# Mutating a nanobody against a Hugenholtzia roseola transposase family protein

The surface in question was a patch of helices and adjoining loops on a transposase family protein from Hugenholtzia roseola. The sequence used may represent just one domain of that protein.

Target sequence: MDFSLFISQMQDPRRRVGQRYPFDAMMWMIFLSIACGYESSRKMASFCKAQEDLFVRHFKLKHGVPSHVTFHSLLFHLNSHLFCDAF

The binder was a 121-residue nanobody, with binding loops CDR1, CDR2 and CDR3.

Starting sequence: QVQLQESGGGLVQPGGSLRLSCAASGRTDGILAMSWFRQAPGKEREFVAVASREIPIVFYADSVQGRFTVSRDDAKNTVYLQMNSLKPEDTAVYYCAINRSYSFFGEPDYWGQGTQVTVSS

Structure prediction before any mutation:
Amino acid sequence: MDFSLFISQMQDPRRRVGQRYPFDAMMWMIFLSIACGYESSRKMASFCKAQEDLFVRHFKLKHGVPSHVTFHSLLFHLNSHLFCDAF
Amino acid sequence: QVQLQESGGGLVQPGGSLRLSCAASGRTDGILAMSWFRQAPGKEREFVAVASREIPIVFYADSVQGRFTVSRDDAKNTVYLQMNSLKPEDTAVYYCAINRSYSFFGEPDYWGQGTQVTVSS
């Protein structure tokens, strides 16, 4: 199963007010950060900021790349949501 | 369920070039990214490069930016690492690794056996 298809089958666990960034873009940025060894929300934010042009261009992001707070919030909700949805 | 076959390592002089290959076989559906890591004697394994499978995004460690190029041949399920302007500090065992969609919160799921790269006069 392709990652994009996997993401499309997940329910976005974010509240409506927190959905500044598309869910698929957030998931890709998290995954690529972790794959590169950047495992914390602060390291993810720094990684994405260093590559901002690439992420903004590819995902057509209107608000730059996410802050560490944005990554932390989503990761927290994903942990809780994945236990509910995956099981 | 995925096997990784690395090749292309060897001994090279400083300033030289090598091309590493990693072919994936078995259950290759669901591969998110193929990446290169390296481990020098007495050091922790470190990230080198990643090629995303589904999107045209590649990343490099700062230490190799501009000298190494990762590329893919999707027909062969193979990722390549072209290493130019090699330095003695690039001496390490180089590992190919795969991330799948079910482990996106964790370390790579599958690792190759490694191929030795030695840069010495």
């Amino acid at each position: 199963m392709d990652f994009s298809l996997f993401i499309s089958q997940m329910q976005d666990p974010r509240r409506r007010v927190g959905q500044r960034y598309p869910f698929d873009a957030m998931m890709w940025m998290i995954f690529l950060s972790i794959a590169c060894g950047y495992e914390s929300s602060r390291k993810m934010a720094s990684f994405c900021k260093a590559q901002e042009d690439l992420f903004v261009r590819h995902f057509k992001l209107k608000h730059g790349v996410p802050s560490h707070v944005t990554f932390h919030s989503l990761l927290f909700h994903l942990n809780s949501h994945l236990f509910c949805d995956a099981f | 369920q995925v096997q990784l076959q690395e090749s292309g390592g060897g001994l090279v002089q400083p300033g030289g070039s090598l091309r590493l290959s990693c072919a994936a076989s078995g259950r290759t559906d669901g591969i998110l990214a193929m990446s290169w890591f390296r481990q020098a004697p007495g050091k922790e394994r470190e990230f080198v490069a990643v090629a995303s499978r589904e999107i045209p995004i590649v990343f490099y460690a700062d230490s190799v930016q501009g000298r190494f190029t990762v590329s893919r041949d999707d027909a062969k399920n193979t990722v390549y690492l072209q290493m130019n302007s090699l330095k003695p500090e690039d001496t390490a065992v180089y590992y190919c690794a795969i991330n799948r969609s079910y482990s996106f919160f964790g370390e790579p799921d599958y690792w190759g056996q490694g191929t030795q790269v030695t840069v010495s006069s």

Every structure and binding outcome here was computed, not measured. Each candidate was built on the best design so far, the template, and compared with it. Mutations are always in the binder, and numbering is sequential along each chain, following no antibody scheme.

1. The first candidate combined Glu54→Arg in CDR2 with Arg100→Lys and Tyr102→Trp in CDR3. The starting nanobody could not be placed reliably on the target, so the old residues had no assignable contacts. With these mutations, predicted affinity decreased. The placement stayed uncertain, leaving the loss unexplained.

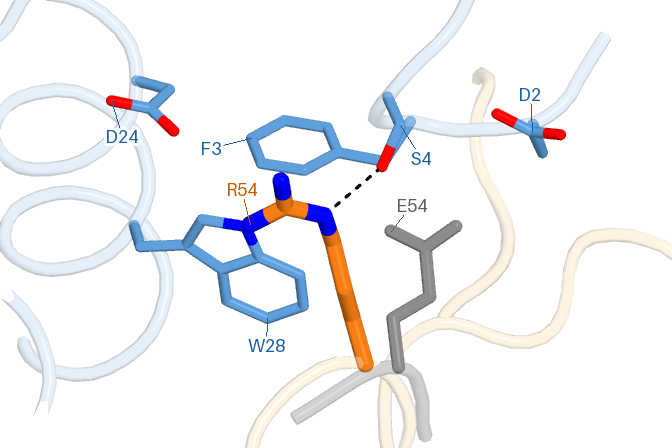
Binder Glu54→Arg near target Asp2, Phe3 and Trp28, with the old side chain gray, the new one orange and target residues blue. Dashes in these pictures mark polar contacts in a single prediction; a bond that most other predictions lack is treated as absent in the text.

2. Asp29→Phe in CDR1 and Phe104→Val in CDR3 added one aromatic ring and removed another, at positions without known partners. So edited, the binder was expected to bind about as strongly as before. It still lacked a dependable pose.

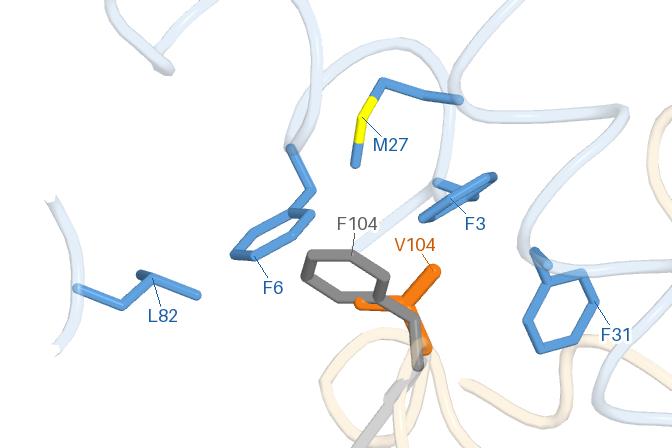
Binder Phe104→Val with target Phe3, Phe6, Met27 and Phe31.

3. Asp29→Phe was next paired with Gly30→Glu, moving a negative charge one place along CDR1. In their presence, modelled binding appeared essentially unaffected, and no trustworthy contacts emerged.

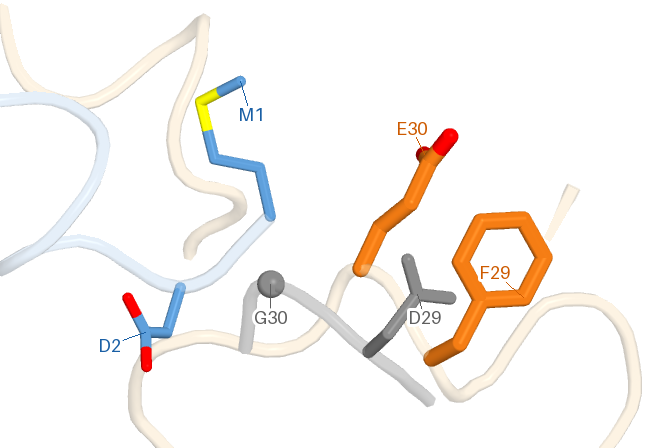
Binder Asp29→Phe and Gly30→Glu with target Met1 and Asp2.

4. Glu54→Gly, Phe104→Gly and Phe105→Leu removed a charge from CDR2 and two rings from CDR3. According to the prediction, they made the binder hardly better or worse at holding the target. Its position remained unresolved.

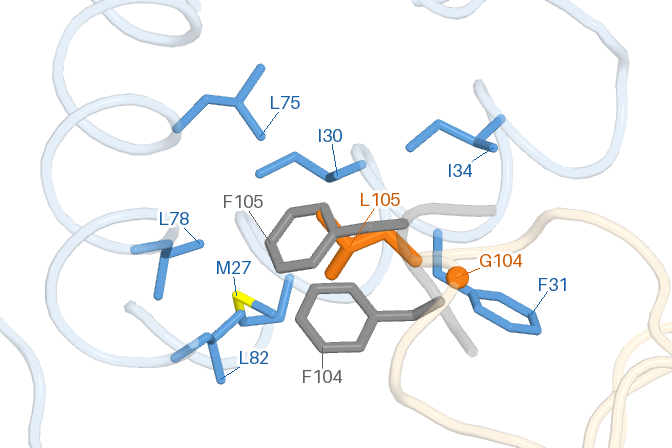
Binder Phe104→Gly and Phe105→Leu with target Met27, Ile30, Phe31 and Ile34.

5. Leu32→Pro restricted the CDR1 backbone, while Ser52→Asp and Glu54→Leu relocated an acid within CDR2. With these changes, computed affinity fell. There was no reliable interface from which to read a cause.

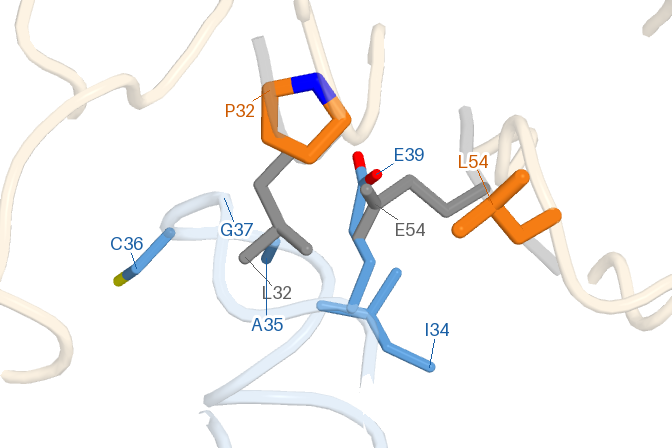
Binder Leu32→Pro and Glu54→Leu near target Ile34, Cys36 and Glu39, with the old binder superposed on the new pose.

6. Glu54→Tyr and Tyr102→Met put a ring into CDR2 and a flexible hydrophobic chain into CDR3. In the model, they appeared to leave the binder worse at binding the target. Again the pose was too doubtful to interpret.

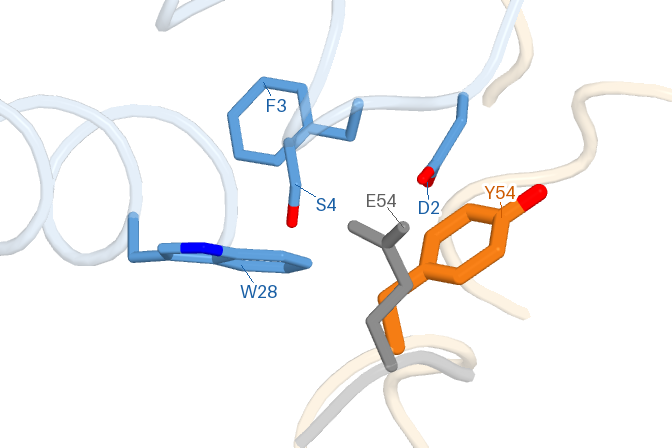
Binder Glu54→Tyr with target Asp2, Phe3, Ser4 and Trp28.

7. Ile57→Gln and Phe59→Asp made two hydrophobic CDR2 positions polar. In that event, affinity was predicted to decrease. No credible pose appeared, and the starting sequence remained the template.

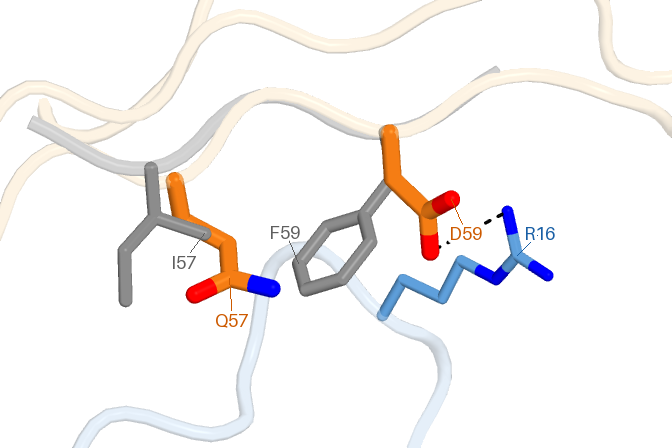
Binder Ile57→Gln and Phe59→Asp near target Arg16, with the old binder superposed on the new pose.

8. Phe59→Leu, Tyr102→Val and Phe104→Gly replaced three aromatics whose partners were unknown. Edited this way, the binder was predicted to bind far more strongly, and it became the template. It now had a defined pose, with Leu59 nestled among target Leu32, Cys36, Phe47, Gln51, Leu54 and Phe55. Val102 lay against target Phe3 and Phe6, while Gly104 only grazed target Ile34. Smaller side chains plausibly let these hydrophobic surfaces meet. No mutation could take sole credit, and Gly104 had brought no evident gain in candidate 4's combination.

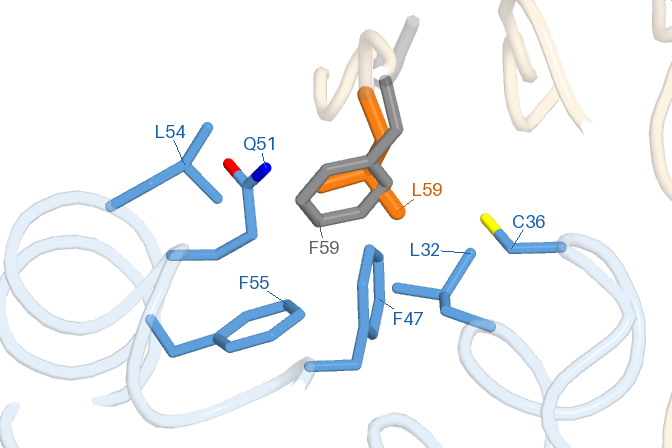
Binder Phe59→Leu with target Leu32, Cys36, Phe47, Gln51, Leu54 and Phe55.

9. Pro56→Asp, Ile57→Leu and Leu59→Ala altered CDR2. Pro56 had rested on target His58, Ile57 on target Leu32, Leu54, Phe55, His58 and Phe59, and Leu59 in the pocket just described. In their presence, predicted binding was greatly diminished. Asp56 found no steady partner, Leu57 kept only target Phe55, and Ala59 reached only target Phe47 and Gln51. Lost hydrophobic packing was the likely cost.

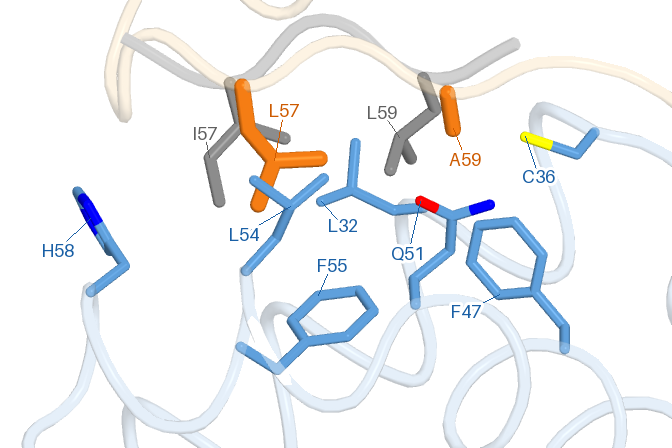
Binder Ile57→Leu and Leu59→Ala with target Phe47, Gln51, Phe55 and His58.

10. Ile55→His, Val102→Trp and Gly104→Met came together. Ile55 had touched target Trp28 and His58, Val102 target Phe3 and Phe6, and Gly104, faintly, target Ile34. According to the prediction, the binder became far worse at holding the target. His55 hydrogen-bonded to both old partners and Trp102 added target Met27, but Met104 made no lasting contact, and binder Arg53 lost its salt bridge to target Asp2. The added bulk may have shifted the loops.

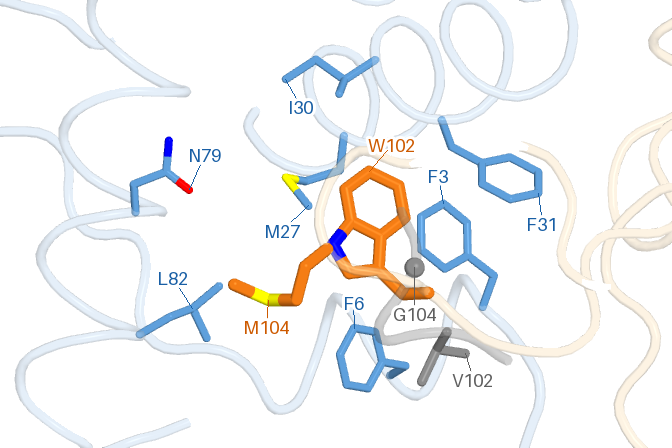
Binder Val102→Trp and Gly104→Met with target Phe3, Phe6 and Met27.

11. Ser52→Gly removed a side chain that had brushed target Trp28 and Leu32, and Glu107→Asp shortened a CDR3 acid lying near target Glu39. With this pair, modelled affinity fell. Asp107 still faced a like charge, Gly52 had no stable contact, and the binder's Arg53 salt bridge disappeared. Glycine may have loosened CDR2 while the repulsion persisted.

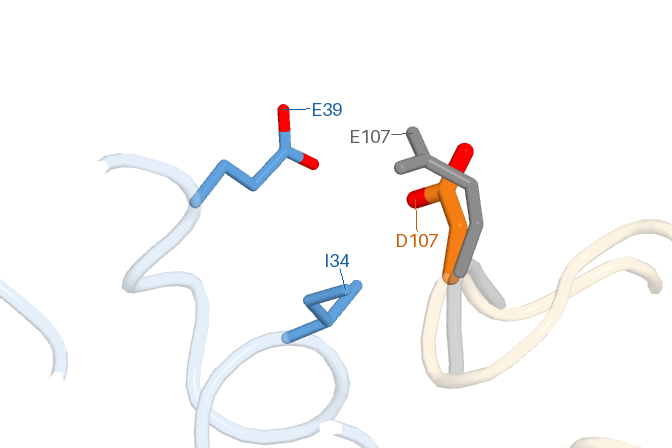
Binder Glu107→Asp with target Ile34 and Glu39.

12. Met34→Thr changed a CDR1 residue with no consistent target contact, and Glu107→His replaced the acid beside target Glu39. In the model, they left the binder better at binding, and both were carried forward. His107 hydrogen-bonded to target Glu39, and binder Ser35 to the backbone of target Ala35. Exchanging repulsion for a hydrogen bond probably helped, though Thr34, also without a steady partner, could have contributed indirectly.

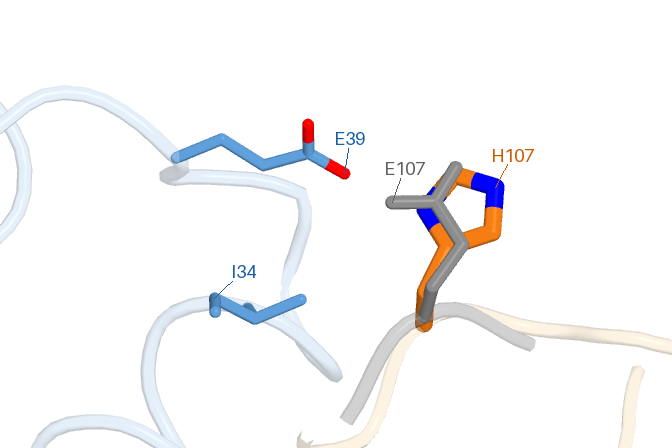
Binder Glu107→His with target Ile34 and Glu39.

13. Leu59→Tyr enlarged the pocket-filling residue, and Gly106→Arg replaced a CDR3 glycine that had skimmed target Phe31, Ile34 and Ala35. Given these mutations, affinity was expected to decrease sharply. Tyr59 retained only target Phe47 and Gln51, binder Tyr60 lost its backbone hydrogen bond to target Gln51, and Arg106 scarcely reached target Ile34 and Glu39. Tyrosine seemed to fit the pocket as poorly as alanine, although the arginine may have shared the blame.

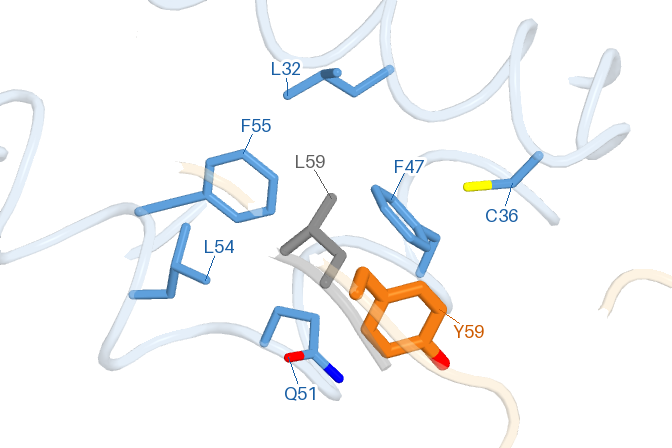
Binder Leu59→Tyr with target Cys36, Phe47, Gln51 and Phe55.

14. Ile57→Leu was joined by Arg100→Lys and Ser101→Tyr. Ile57 had lain against target Leu54, Phe55, His58 and Phe59, while neither CDR3 residue had a steady partner. So edited, the binder was predicted to bind more strongly, and it became the template. Leu57 touched only target Phe55 and His58, and Lys100 and Tyr101 stayed unengaged, so their own contacts did not explain the gain. CDR3 may have settled differently, since binder Asn99 now met target Phe31, and binder Gly106 replaced Ser35 in hydrogen-bonding to the backbone of target Ala35.

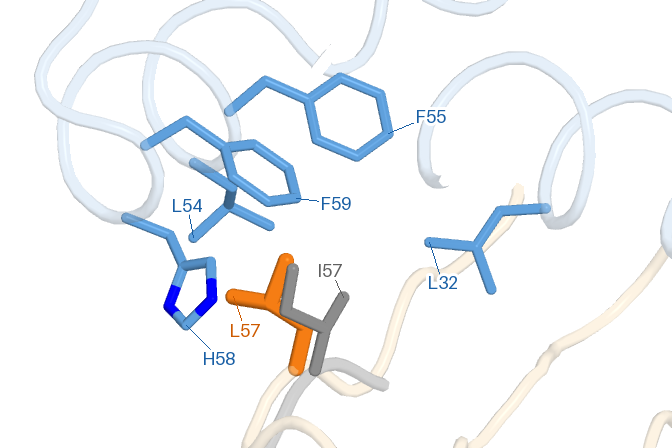
Binder Ile57→Leu with target Leu54, Phe55, His58 and Phe59.

15. Pro56→Val and Leu57→Phe changed the pair covering target Phe55 and His58, while His107→Leu changed the partner of target Ile34 and Glu39. In their presence, computed binding appeared diminished. Phe57 added target Leu54, but Val56 barely reached target His58, and Leu107 sat against target Glu39 without a hydrogen bond. A nonpolar side chain against that carboxylate was probably unfavorable.

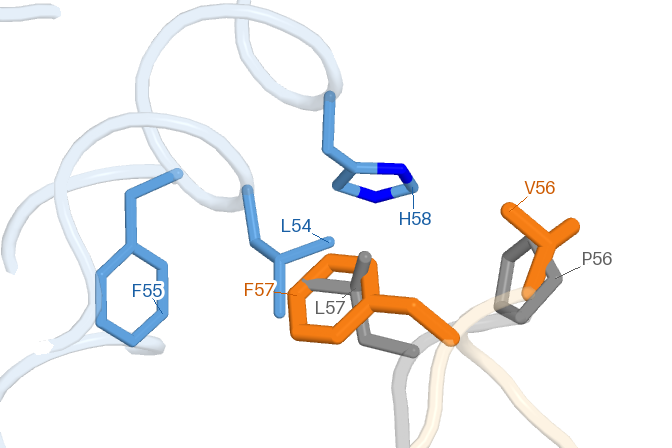
Binder Pro56→Val and Leu57→Phe with target Leu54, Phe55 and His58.

16. Ser52→Tyr, Arg53→Asn and Glu54→Asp rewrote a stretch of CDR2. Ser52 had lightly touched target Trp28 and Leu32, and Arg53 had paired with target Asp2. Glu54, despite lying near that acid, had packed against target Phe3 and Trp28 and hydrogen-bonded to target Ser4 and the Phe3–Ser4 backbone. According to the prediction, the binder became far worse at holding the target. It no longer had a reliable pose, perhaps through lost polar anchors or crowding by tyrosine.

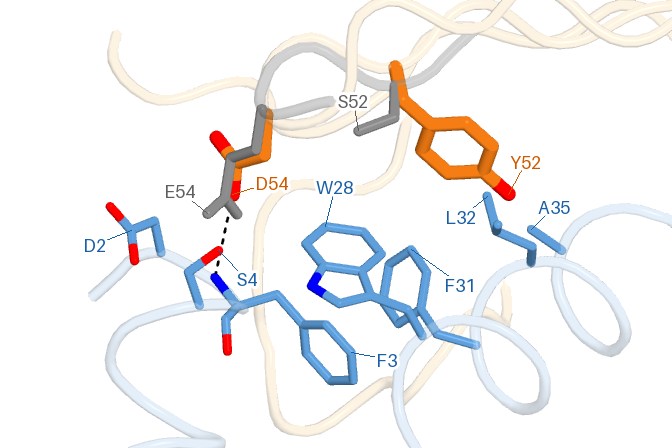
Binder Ser52→Tyr and Glu54→Asp with target Asp2, Phe3, Ser4 and Trp28.

17. Ile55→Arg, Val102→Tyr and His107→Arg changed three contact points. Ile55 had touched target Trp28 and His58, Val102 target Met1, Phe3 and Phe6, and His107 target Ile34 and Glu39. With these mutations, predicted affinity fell. Arg55 and Arg107 formed salt bridges to target Asp24 and Glu39, respectively, but Tyr102 merely grazed target Met1, and the binder's Arg53 bridge was lost. The new charge pairs apparently could not repay those losses.

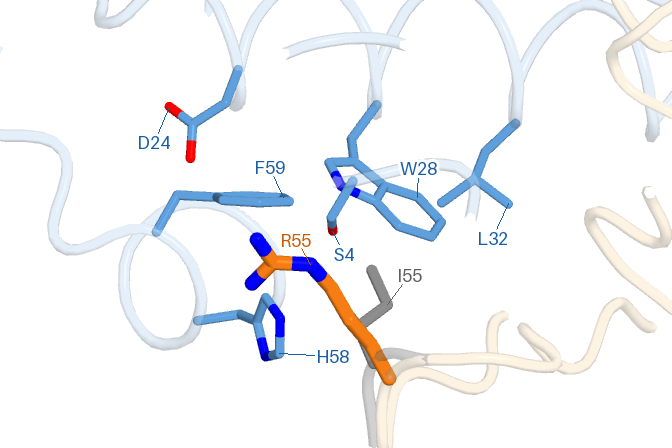
Binder Ile55→Arg with target Asp24, Trp28, His58 and Phe59.

The best design overall was candidate 14, predicted to bind far better than the start. It carried Met34→Thr, Ile57→Leu, Phe59→Leu, Arg100→Lys, Ser101→Tyr, Tyr102→Val, Phe104→Gly and Glu107→His.

Final sequence: QVQLQESGGGLVQPGGSLRLSCAASGRTDGILATSWFRQAPGKEREFVAVASREIPLVLYADSVQGRFTVSRDDAKNTVYLQMNSLKPEDTAVYYCAINKYVSGFGHPDYWGQGTQVTVSS

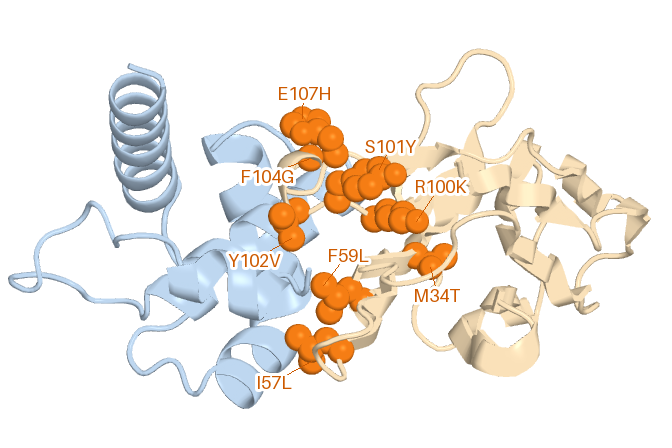
The final complex, with the target pale blue, the binder pale orange and side chains that differ from the start as orange spheres.

The predictions favored moderately sized aliphatic side chains against this target's hydrophobic patches, though mutations always came in groups and individual preferences remained inferences. Binder Leu59 suited the pocket around target Phe47 and Phe55, and Val102 suited target Phe3 and Phe6, with glycine nearby at binder position 104. Binder Ile55, Pro56 and Leu57 covered target Trp28, Phe55 and His58, while binder Phe105 and framework Phe37 and Phe47 supplied aromatic packing.

Among polar contacts, the predictions favored binder Arg53 and Glu54 at the target's N-terminal end, Gly106 against the backbone of target Ala35, and His107 as a hydrogen-bond partner for target Glu39. They disfavored combinations that put aromatics at binder positions 59 or 102, alanine or aspartate at 59, or an acid or leucine at 107, as well as those that gained salt bridges at the expense of existing packing.